# Designing a minibinder against RNA 2',3'-cyclic phosphodiesterase

This site on RNA 2',3'-cyclic phosphodiesterase from Pseudomonadota mixes arginines and glutamates with hydrophobic side chains, across both strands and loops. A binder has to cover the nonpolar patches while compensating the charged groups it takes out of water.

Target sequence: MTRQGAAPAPDRQRVFFALWPEARVADALHASARRIHARTGGRLMRRDSLHLTLAFLGEQTAERVGVLQNLAASVQGEVFELDLSRAGAWQRGRIVWGGPEVMPPALAALAERLADALRAQGFEVERRPFAAHVTLVRNGLQPPPHDIEPVVHWHVGDFALMRSNPGAEAARYEVIGRWPLSPPAVKALSEGETAG

Starting 79-residue minibinder: QLPDELAGLSGELAQKFFQLLTEFPDDREAYIEARQYLKRAKAEAGDDAKKIVALFKKYMKKYAKEEDLDISDPLKYLD

The predicted pose of the binder on its target:
Amino acid sequence: MTRQGAAPAPDRQRVFFALWPEARVADALHASARRIHARTGGRLMRRDSLHLTLAFLGEQTAERVGVLQNLAASVQGEVFELDLSRAGAWQRGRIVWGGPEVMPPALAALAERLADALRAQGFEVERRPFAAHVTLVRNGLQPPPHDIEPVVHWHVGDFALMRSNPGAEAARYEVIGRWPLSPPAVKALSEGETAG
Amino acid sequence: QLPDELAGLSGELAQKFFQLLTEFPDDREAYIEARQYLKRAKAEAGDDAKKIVALFKKYMKKYAKEEDLDISDPLKYLD
């Protein structure tokens, strides 16, 4: 990535790995977030900030960000469908989220492989179990409904490394790396079924 | 089990940071950032408790402004 002549970046960059939604999915998530926010109150998340965090690394030096980019290239995962059908709240409504009713096995595997790769390179990784969620509202005043209606369907074909950059009023997120997931294996045809 | 960043702090200061860390408004991300900022403040201030607190507050307030978070209540533990 070529620098664009902007103001110098700070010595440390705040970074995290995420599933970052394409425009159609972001629009659907934001529409659901608006409906939920109408019930909960609080602060509605911006459309351009909606995401599912895989691993939060916090502030890292530019050298360590380079290590993250290199290790991500070796992390393997399969494409999957993610259906965001449930809403909930943590910390008495401080985090109002949307998430799947059932964790896709491919998502769980991706998060685990990424965590393992991070540990192998000496990064501190969250020790609590992976909790697949998209933050929709902060500081909700009332609980959300249990279900997201309509369900938000998200075909996940890649994962990204994000950097949180300062903005005029709030931080803005920039993709600083993106890695494709593999299609599911084609077992019958690829195994020579034509011989049969 | 206490975060490693509390090691070496006086008992009173360690307790204040422990309380802050357990009641911070954002779950995992703010917890990680707060621990990183405490580590940085300790590295810069050495054993100077007042400077540790001042640097930590400076870093946390900048983070909260960037992420549009309200951290005023957790920060009161450091008063």

All structures and binding outcomes here were computed, with no affinity measurements behind them. Each round made substitutions in the template, the best design up to that point, and was compared with it.

## Helices 2 and 3 on the target's strands

Round 1 made Gln36→Lys and Arg40→Leu in binder helix 2. Gln36 had hydrogen-bonded to the backbone of target Leu57 and Glu59, and Arg40 had formed a salt bridge with Glu59. Predicted affinity fell sharply. No reliable binding mode emerged, perhaps because lysine cannot accept hydrogen bonds as an amide does and leucine cannot pair with a carboxylate.

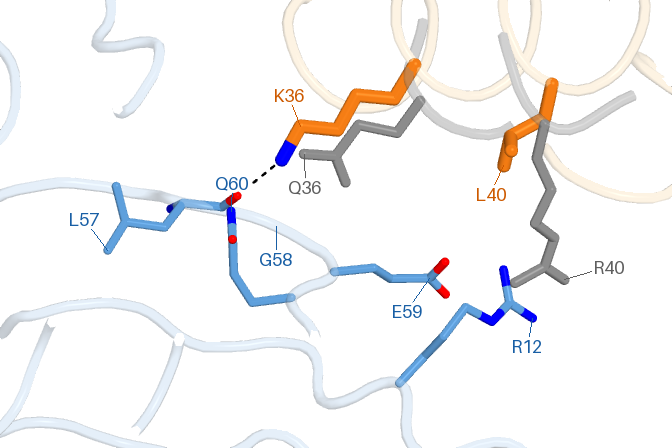
Gln36→Lys and Arg40→Leu near target Leu57, Gly58 and Glu59, with old side chains gray, new ones orange and target residues blue. The close-ups each come from a single predicted structure, whose polar contacts are dashed; the text goes by what most predictions agree on, which may be fewer bonds.

Round 2 combined Asp27→Ser, Arg28→Asp, Tyr63→Glu and Glu67→Tyr. Asp27 had rested on target Ile95, and Arg28 on Glu126 and Arg128. In helix 3, Tyr63 had lain against target Arg14, while Glu67 paired with that arginine and hydrogen-bonded to Ser164 and Tyr173. The set was predicted to be severely damaging, and the complex became uncertain. Losing Glu67's polar network was one plausible cause among several.

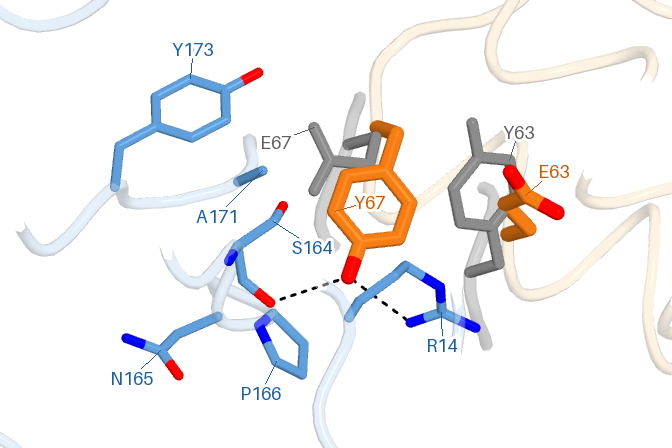
Glu67→Tyr and Tyr63→Glu near target Arg14, Ser164 and Tyr173.

Round 3 introduced Asp26→Glu, Arg28→Thr, Tyr63→Phe and Glu66→Asp. Loop residue Asp26 had grazed target Gln91 and Ile95, Arg28 had bonded to the Pro129 backbone, and Tyr63 and Glu66 had engaged Arg14. The variant was predicted to bind worse. Glu26 reached target Trp90 and Asp66 kept the salt bridge, but Phe63 drew back from Arg14. Thr28 retained only Glu126, probably being too short to span the target loop.

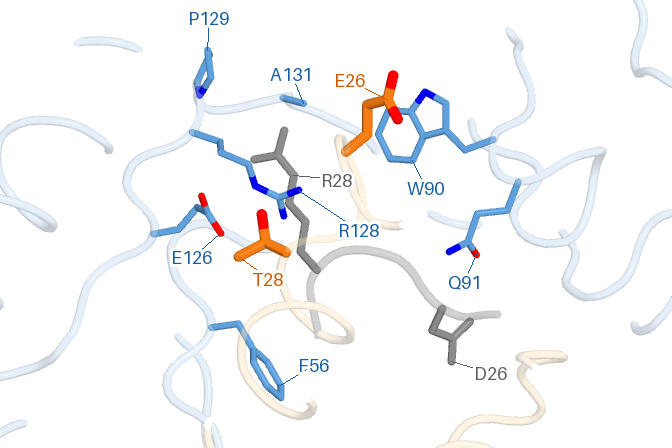
Arg28→Thr and Asp26→Glu near target Trp90, Glu126, Arg128 and Pro129.

Round 4 tested Arg35→Glu and Glu66→Leu, at positions that had formed salt bridges with target Glu124 and Arg14, respectively. This was computed to be highly unfavorable. The binder could not be placed reliably; it presumably suffered from facing one acid with another, leaving Arg14 short of a partner, or both.

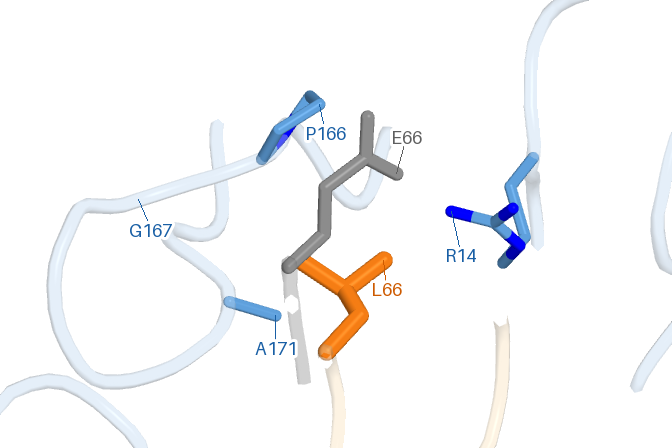
Glu66→Leu near target Arg14 and Ala171.

Round 5 brought together Asp26→Tyr, Arg28→Gln, Tyr37→Asn and Asp68→Gly. Asp26 had been peripheral and Arg28 had lain along the target's Glu126–Pro129 loop. Tyr37 had hydrogen-bonded to target Arg14 and Glu59, and Asp68 had paired with Arg43. Predicted affinity dropped. Tyr26 settled against target Trp90 and Ala131, and Gln28 bonded to the Phe56 backbone, but Asn37 and Gly68 largely lost touch. Those losses may have outweighed the gains.

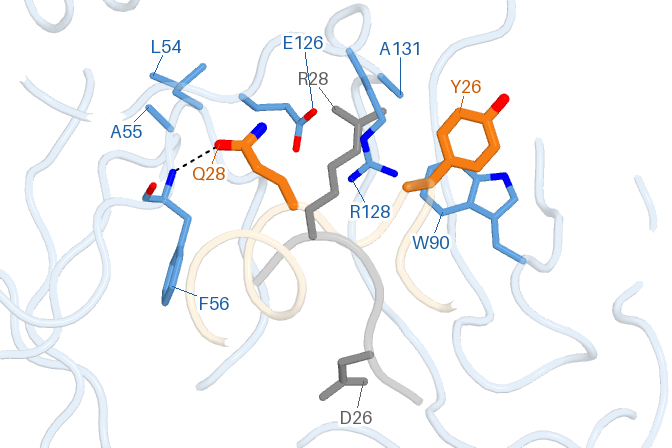
Arg28→Gln and Asp26→Tyr near target Phe56, Trp90, Glu126 and Ala131.

Round 6 made Pro25→Gly, Ile32→Asp, Tyr37→Leu and Arg40→Ala. Pro25 had only brushed target Gln91, whereas Ile32 had covered Phe56, and Tyr37 and Arg40 had held Glu59. The design was predicted to bind far worse, with no dependable docked structure. Putting a carboxylate against an aromatic ring while removing partners of Glu59 was probably costly.

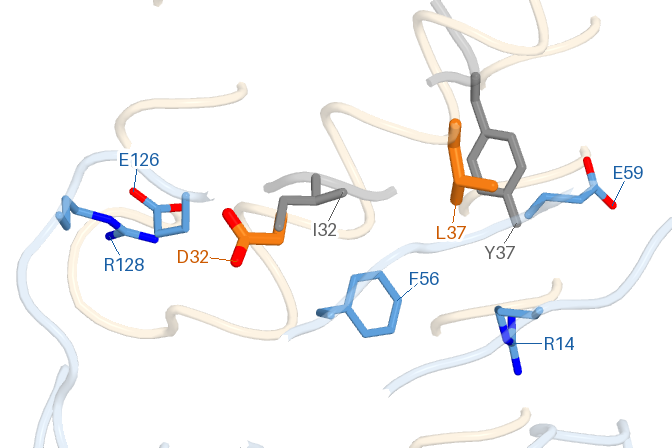
Ile32→Asp and Tyr37→Leu near target Arg14, Phe56 and Glu59.

## The flanking loops and their neighbors

Round 7 shortened two side chains with Glu66→Asp and Leu69→Ala. Glu66 had paired with target Arg14 and bonded backbone to backbone with Ala171; Leu69, in the following loop, had leaned on Arg138. The pair was predicted to be deleterious. Asp66 kept both interactions, while Ala69 scarcely reached Arg138. Lost packing or a poorer salt-bridge geometry could have been responsible.

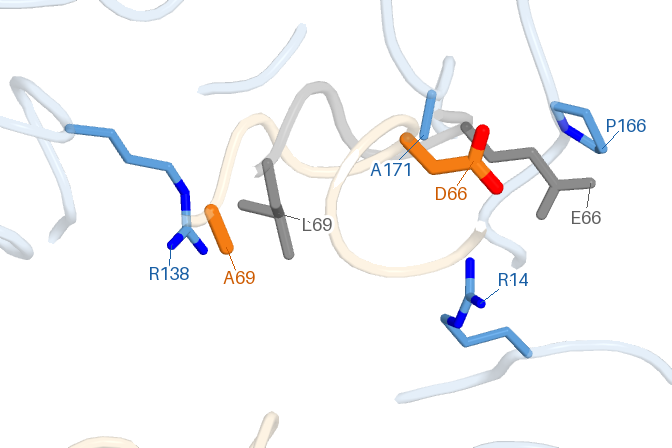
Glu66→Asp and Leu69→Ala near target Arg14, Arg138 and Ala171.

In round 8, Phe24→Gln and Pro25→Tyr altered the end of helix 1 and the adjoining loop, where both residues had skimmed target Gln91. Predicted affinity fell. Gln24 just reached target Arg94, Tyr25 found no lasting partner, and binder Asp26 gained a salt bridge with target Arg128. These contacts did not explain the decline.

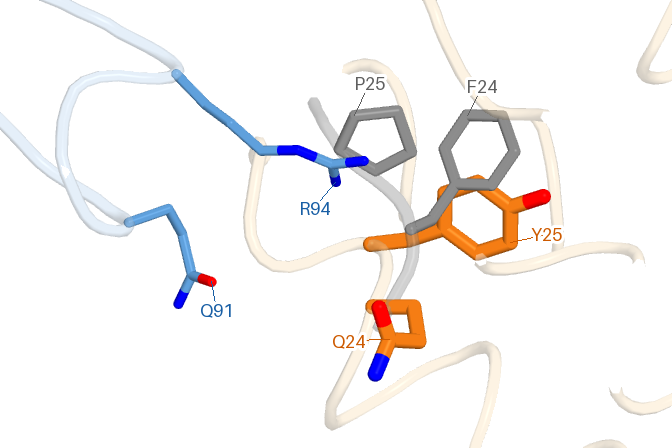
Phe24→Gln and Pro25→Tyr near target Gln91 and Arg94.

Round 9 paired Arg28→Val with Gln36→Glu. The old residues had hydrogen-bonded to the target backbone, Arg28 at Pro129 and Gln36 at Leu57 and Glu59. The change was computed to be strongly unfavorable, leaving the binder's position unresolved. Neither valine nor charged glutamate donates side-chain hydrogen bonds, and Glu36 would probably also have repelled target Glu59.

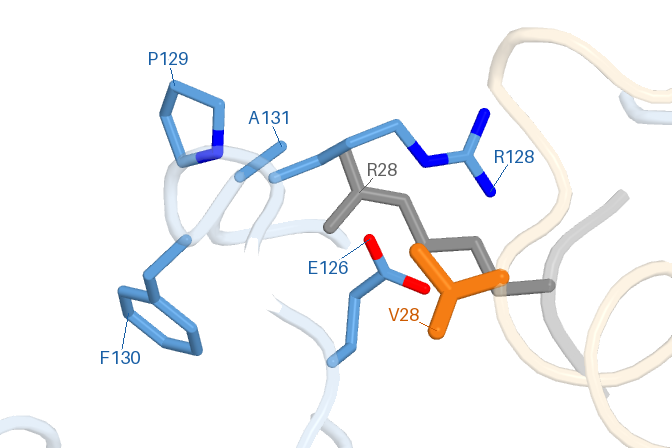
Arg28→Val near target Glu126, Arg128 and Pro129.

Round 10 tried Arg35→His and Leu69→Gln, replacing the partners of target Glu124 and Arg138. The result was predicted to be neutral, and the template was kept. His35 had no steady contact, but binder Lys39 took over the salt bridge, which may have compensated. Gln69 hardly met Arg138, suggesting that this packing was dispensable and could not alone account for round 7.

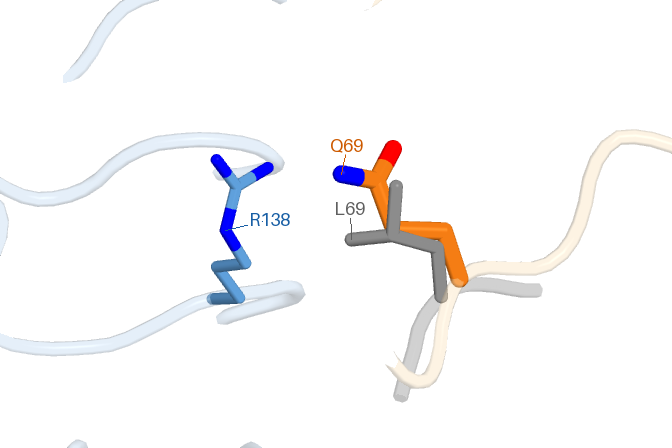
Leu69→Gln near target Arg138.

Round 11 made Glu23→Phe in helix 1 and Pro25→Arg in the loop. The originals had made only glancing contact with target Arg94 and Gln91, respectively. Predicted affinity rose substantially, and this design became the template. Phe23 lay against Arg94 and formed a backbone hydrogen bond with Gln91, while Arg25 made one with target Arg128 despite their like charges. Aromatic rings pair well with arginine, and replacing proline frees a backbone NH, so either substitution could have contributed.

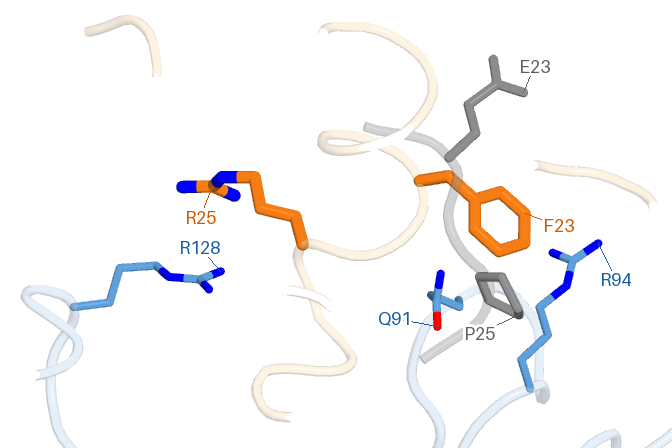
Glu23→Phe and Pro25→Arg near target Gln91, Arg94 and Arg128.

## Helix 1 and the surface around target Phe56

Round 12 added Phe24→Arg and Glu29→Ala to that template. Phe24 had brushed target Gln91; Glu29, in helix 2, had hydrogen-bonded to Thr53 and lain against Phe56. The variant was predicted to bind worse. Ala29 still met Phe56 but lost the hydrogen bond, and Arg24 sat close to target Arg94. That bond had also vanished in round 10 without a net penalty, so charge repulsion or loss of the Phe24 ring may have mattered more.

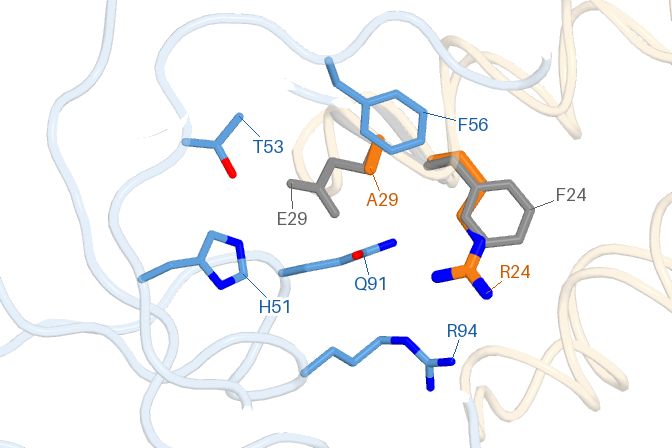
Glu29→Ala and Phe24→Arg near target Thr53, Phe56 and Arg94.

Round 13 combined Arg28→Gln, Tyr31→Met, Glu33→Phe and Glu66→Gly. Arg28 had lain against target Arg128, which Tyr31 grazed, and both glutamates had formed salt bridges with Arg14. Predicted affinity fell steeply. Gln28 kept only target Glu126, Met31 disengaged, and Gly66 retained just its backbone bond. Phe33 touched target Arg14 and Gly58 but not Phe56. Taking both acids from Arg14 likely contributed, as binder Tyr63 also lost its packing there.

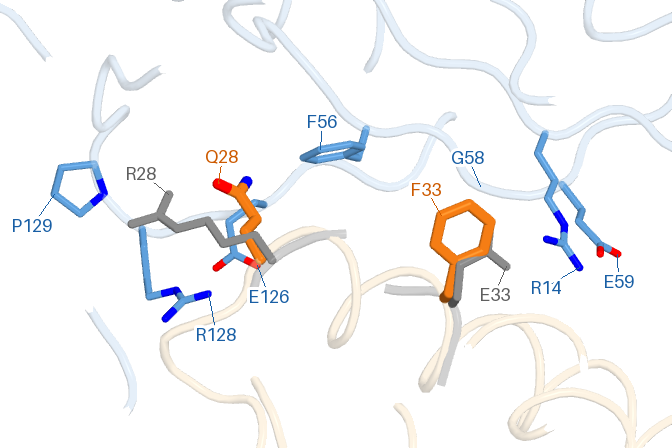
Glu33→Phe and Arg28→Gln near target Arg14, Phe56, Gly58 and Glu126.

Round 14 tested Phe23→Leu and Arg35→Pro, at the residues contacting target Arg94 and Glu124, respectively. The combination was predicted to be very damaging, and no trustworthy complex was obtained. Since histidine had been tolerated at position 35, distortion of helix 2 by proline seemed likelier than simple loss of charge, though losing the Phe23 ring may also have hurt.

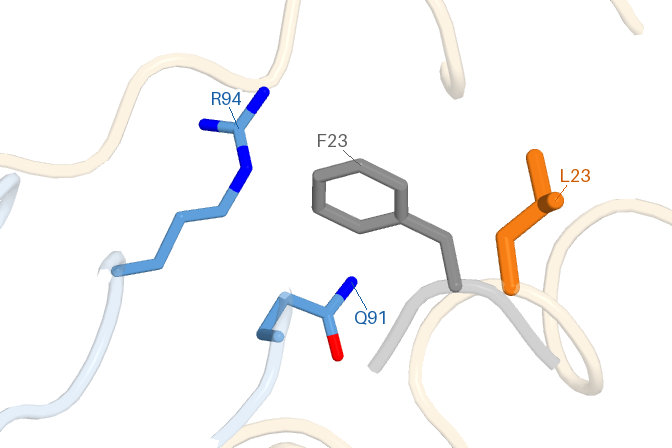
Phe23→Leu near target Gln91 and Arg94.

Round 15 made Glu29→Leu and Tyr63→Leu. Glu29 had engaged target Thr53 and Phe56, and Tyr63 had covered Arg14. This design was predicted to bind much worse. The leucines still met Phe56 and Arg14, but the Thr53 hydrogen bond disappeared, as did binder Phe23's bond to target Gln91 and binder Asp27's packing on Ile95. The binder may have shifted as a whole.

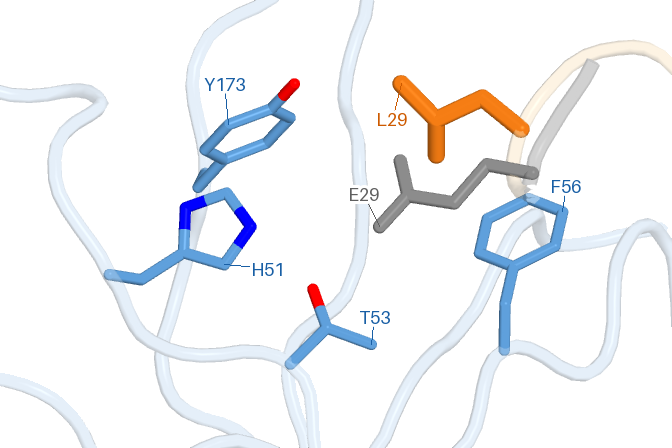
Glu29→Leu near target His51, Thr53 and Phe56.

Round 16 introduced Asp26→Tyr, Glu33→Met, Leu69→Ile and Asp73→Glu. Asp26 had skimmed target Trp90, Leu69 had leaned on Arg138, and Asp73 in helix 4 had no stable partner. Glu33 had paired with target Arg14 but sat near the like-charged Glu59. The set was predicted to be beneficial and was carried forward. Tyr26 packed against Trp90, Ile69 stayed on Arg138, and Glu73 remained unengaged. Met33 fitted across Arg14, Phe56, Gly58 and Glu59, plausibly relieving repulsion while binder Glu66 and Glu67 still balanced Arg14. No substitution could be credited alone.

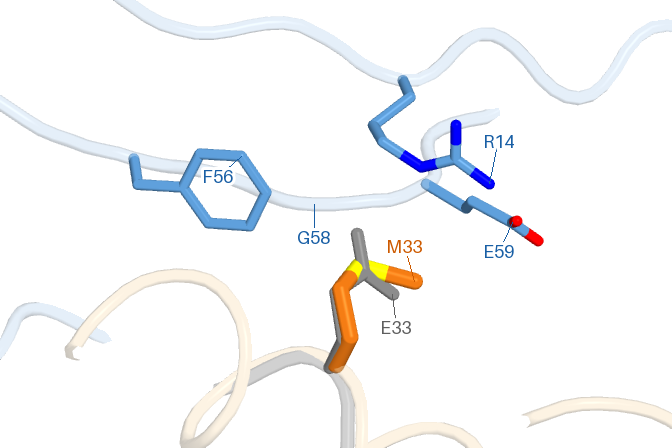
Glu33→Met near target Arg14, Phe56, Gly58 and Glu59.

## The assembled interface

The best design came from round 16, carrying Phe23, Arg25, Tyr26, Met33, Ile69 and Glu73. It was predicted to bind far better than the starting minibinder, with a confidently modelled interface.

Final sequence: QLPDELAGLSGELAQKFFQLLTFFRYDREAYIMARQYLKRAKAEAGDDAKKIVALFKKYMKKYAKEEDIDISEPLKYLD

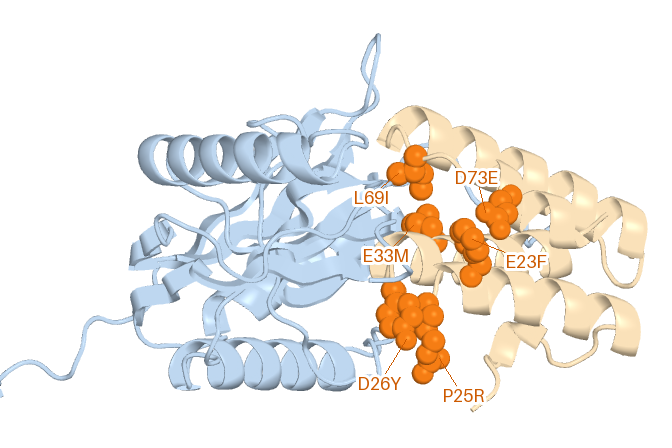
The whole final complex, with the target pale blue, the binder pale orange and side chains that differ from the start as orange spheres.

Substitutions were always tested in groups, so preferences at single positions remained inferences. The predictions favored surrounding target Arg14 with binder glutamates at 66 and 67 and tyrosines at 37 and 63. Along helix 2, they favored a long arginine at 28 for the target's Glu126–Pro129 loop, Glu29 for Thr53, and nonpolar Ile32 and flexible Met33 over Phe56. An amide at binder position 36 suited the target backbone at Leu57 and Glu59, and Arg40 balanced Glu59's charge.

At the edge, the predictions favored binder Phe23 against target Arg94, Arg25 with its backbone bond to Arg128, and Tyr26 against Trp90, with Phe24 left intact. Binder positions 35 and 69 allowed some variation. The calculations argued against shortening Arg28, placing charge at 32 or 36, reversing the charge at 35, putting proline inside helix 2, or stripping target Arg14 of several acidic partners at once.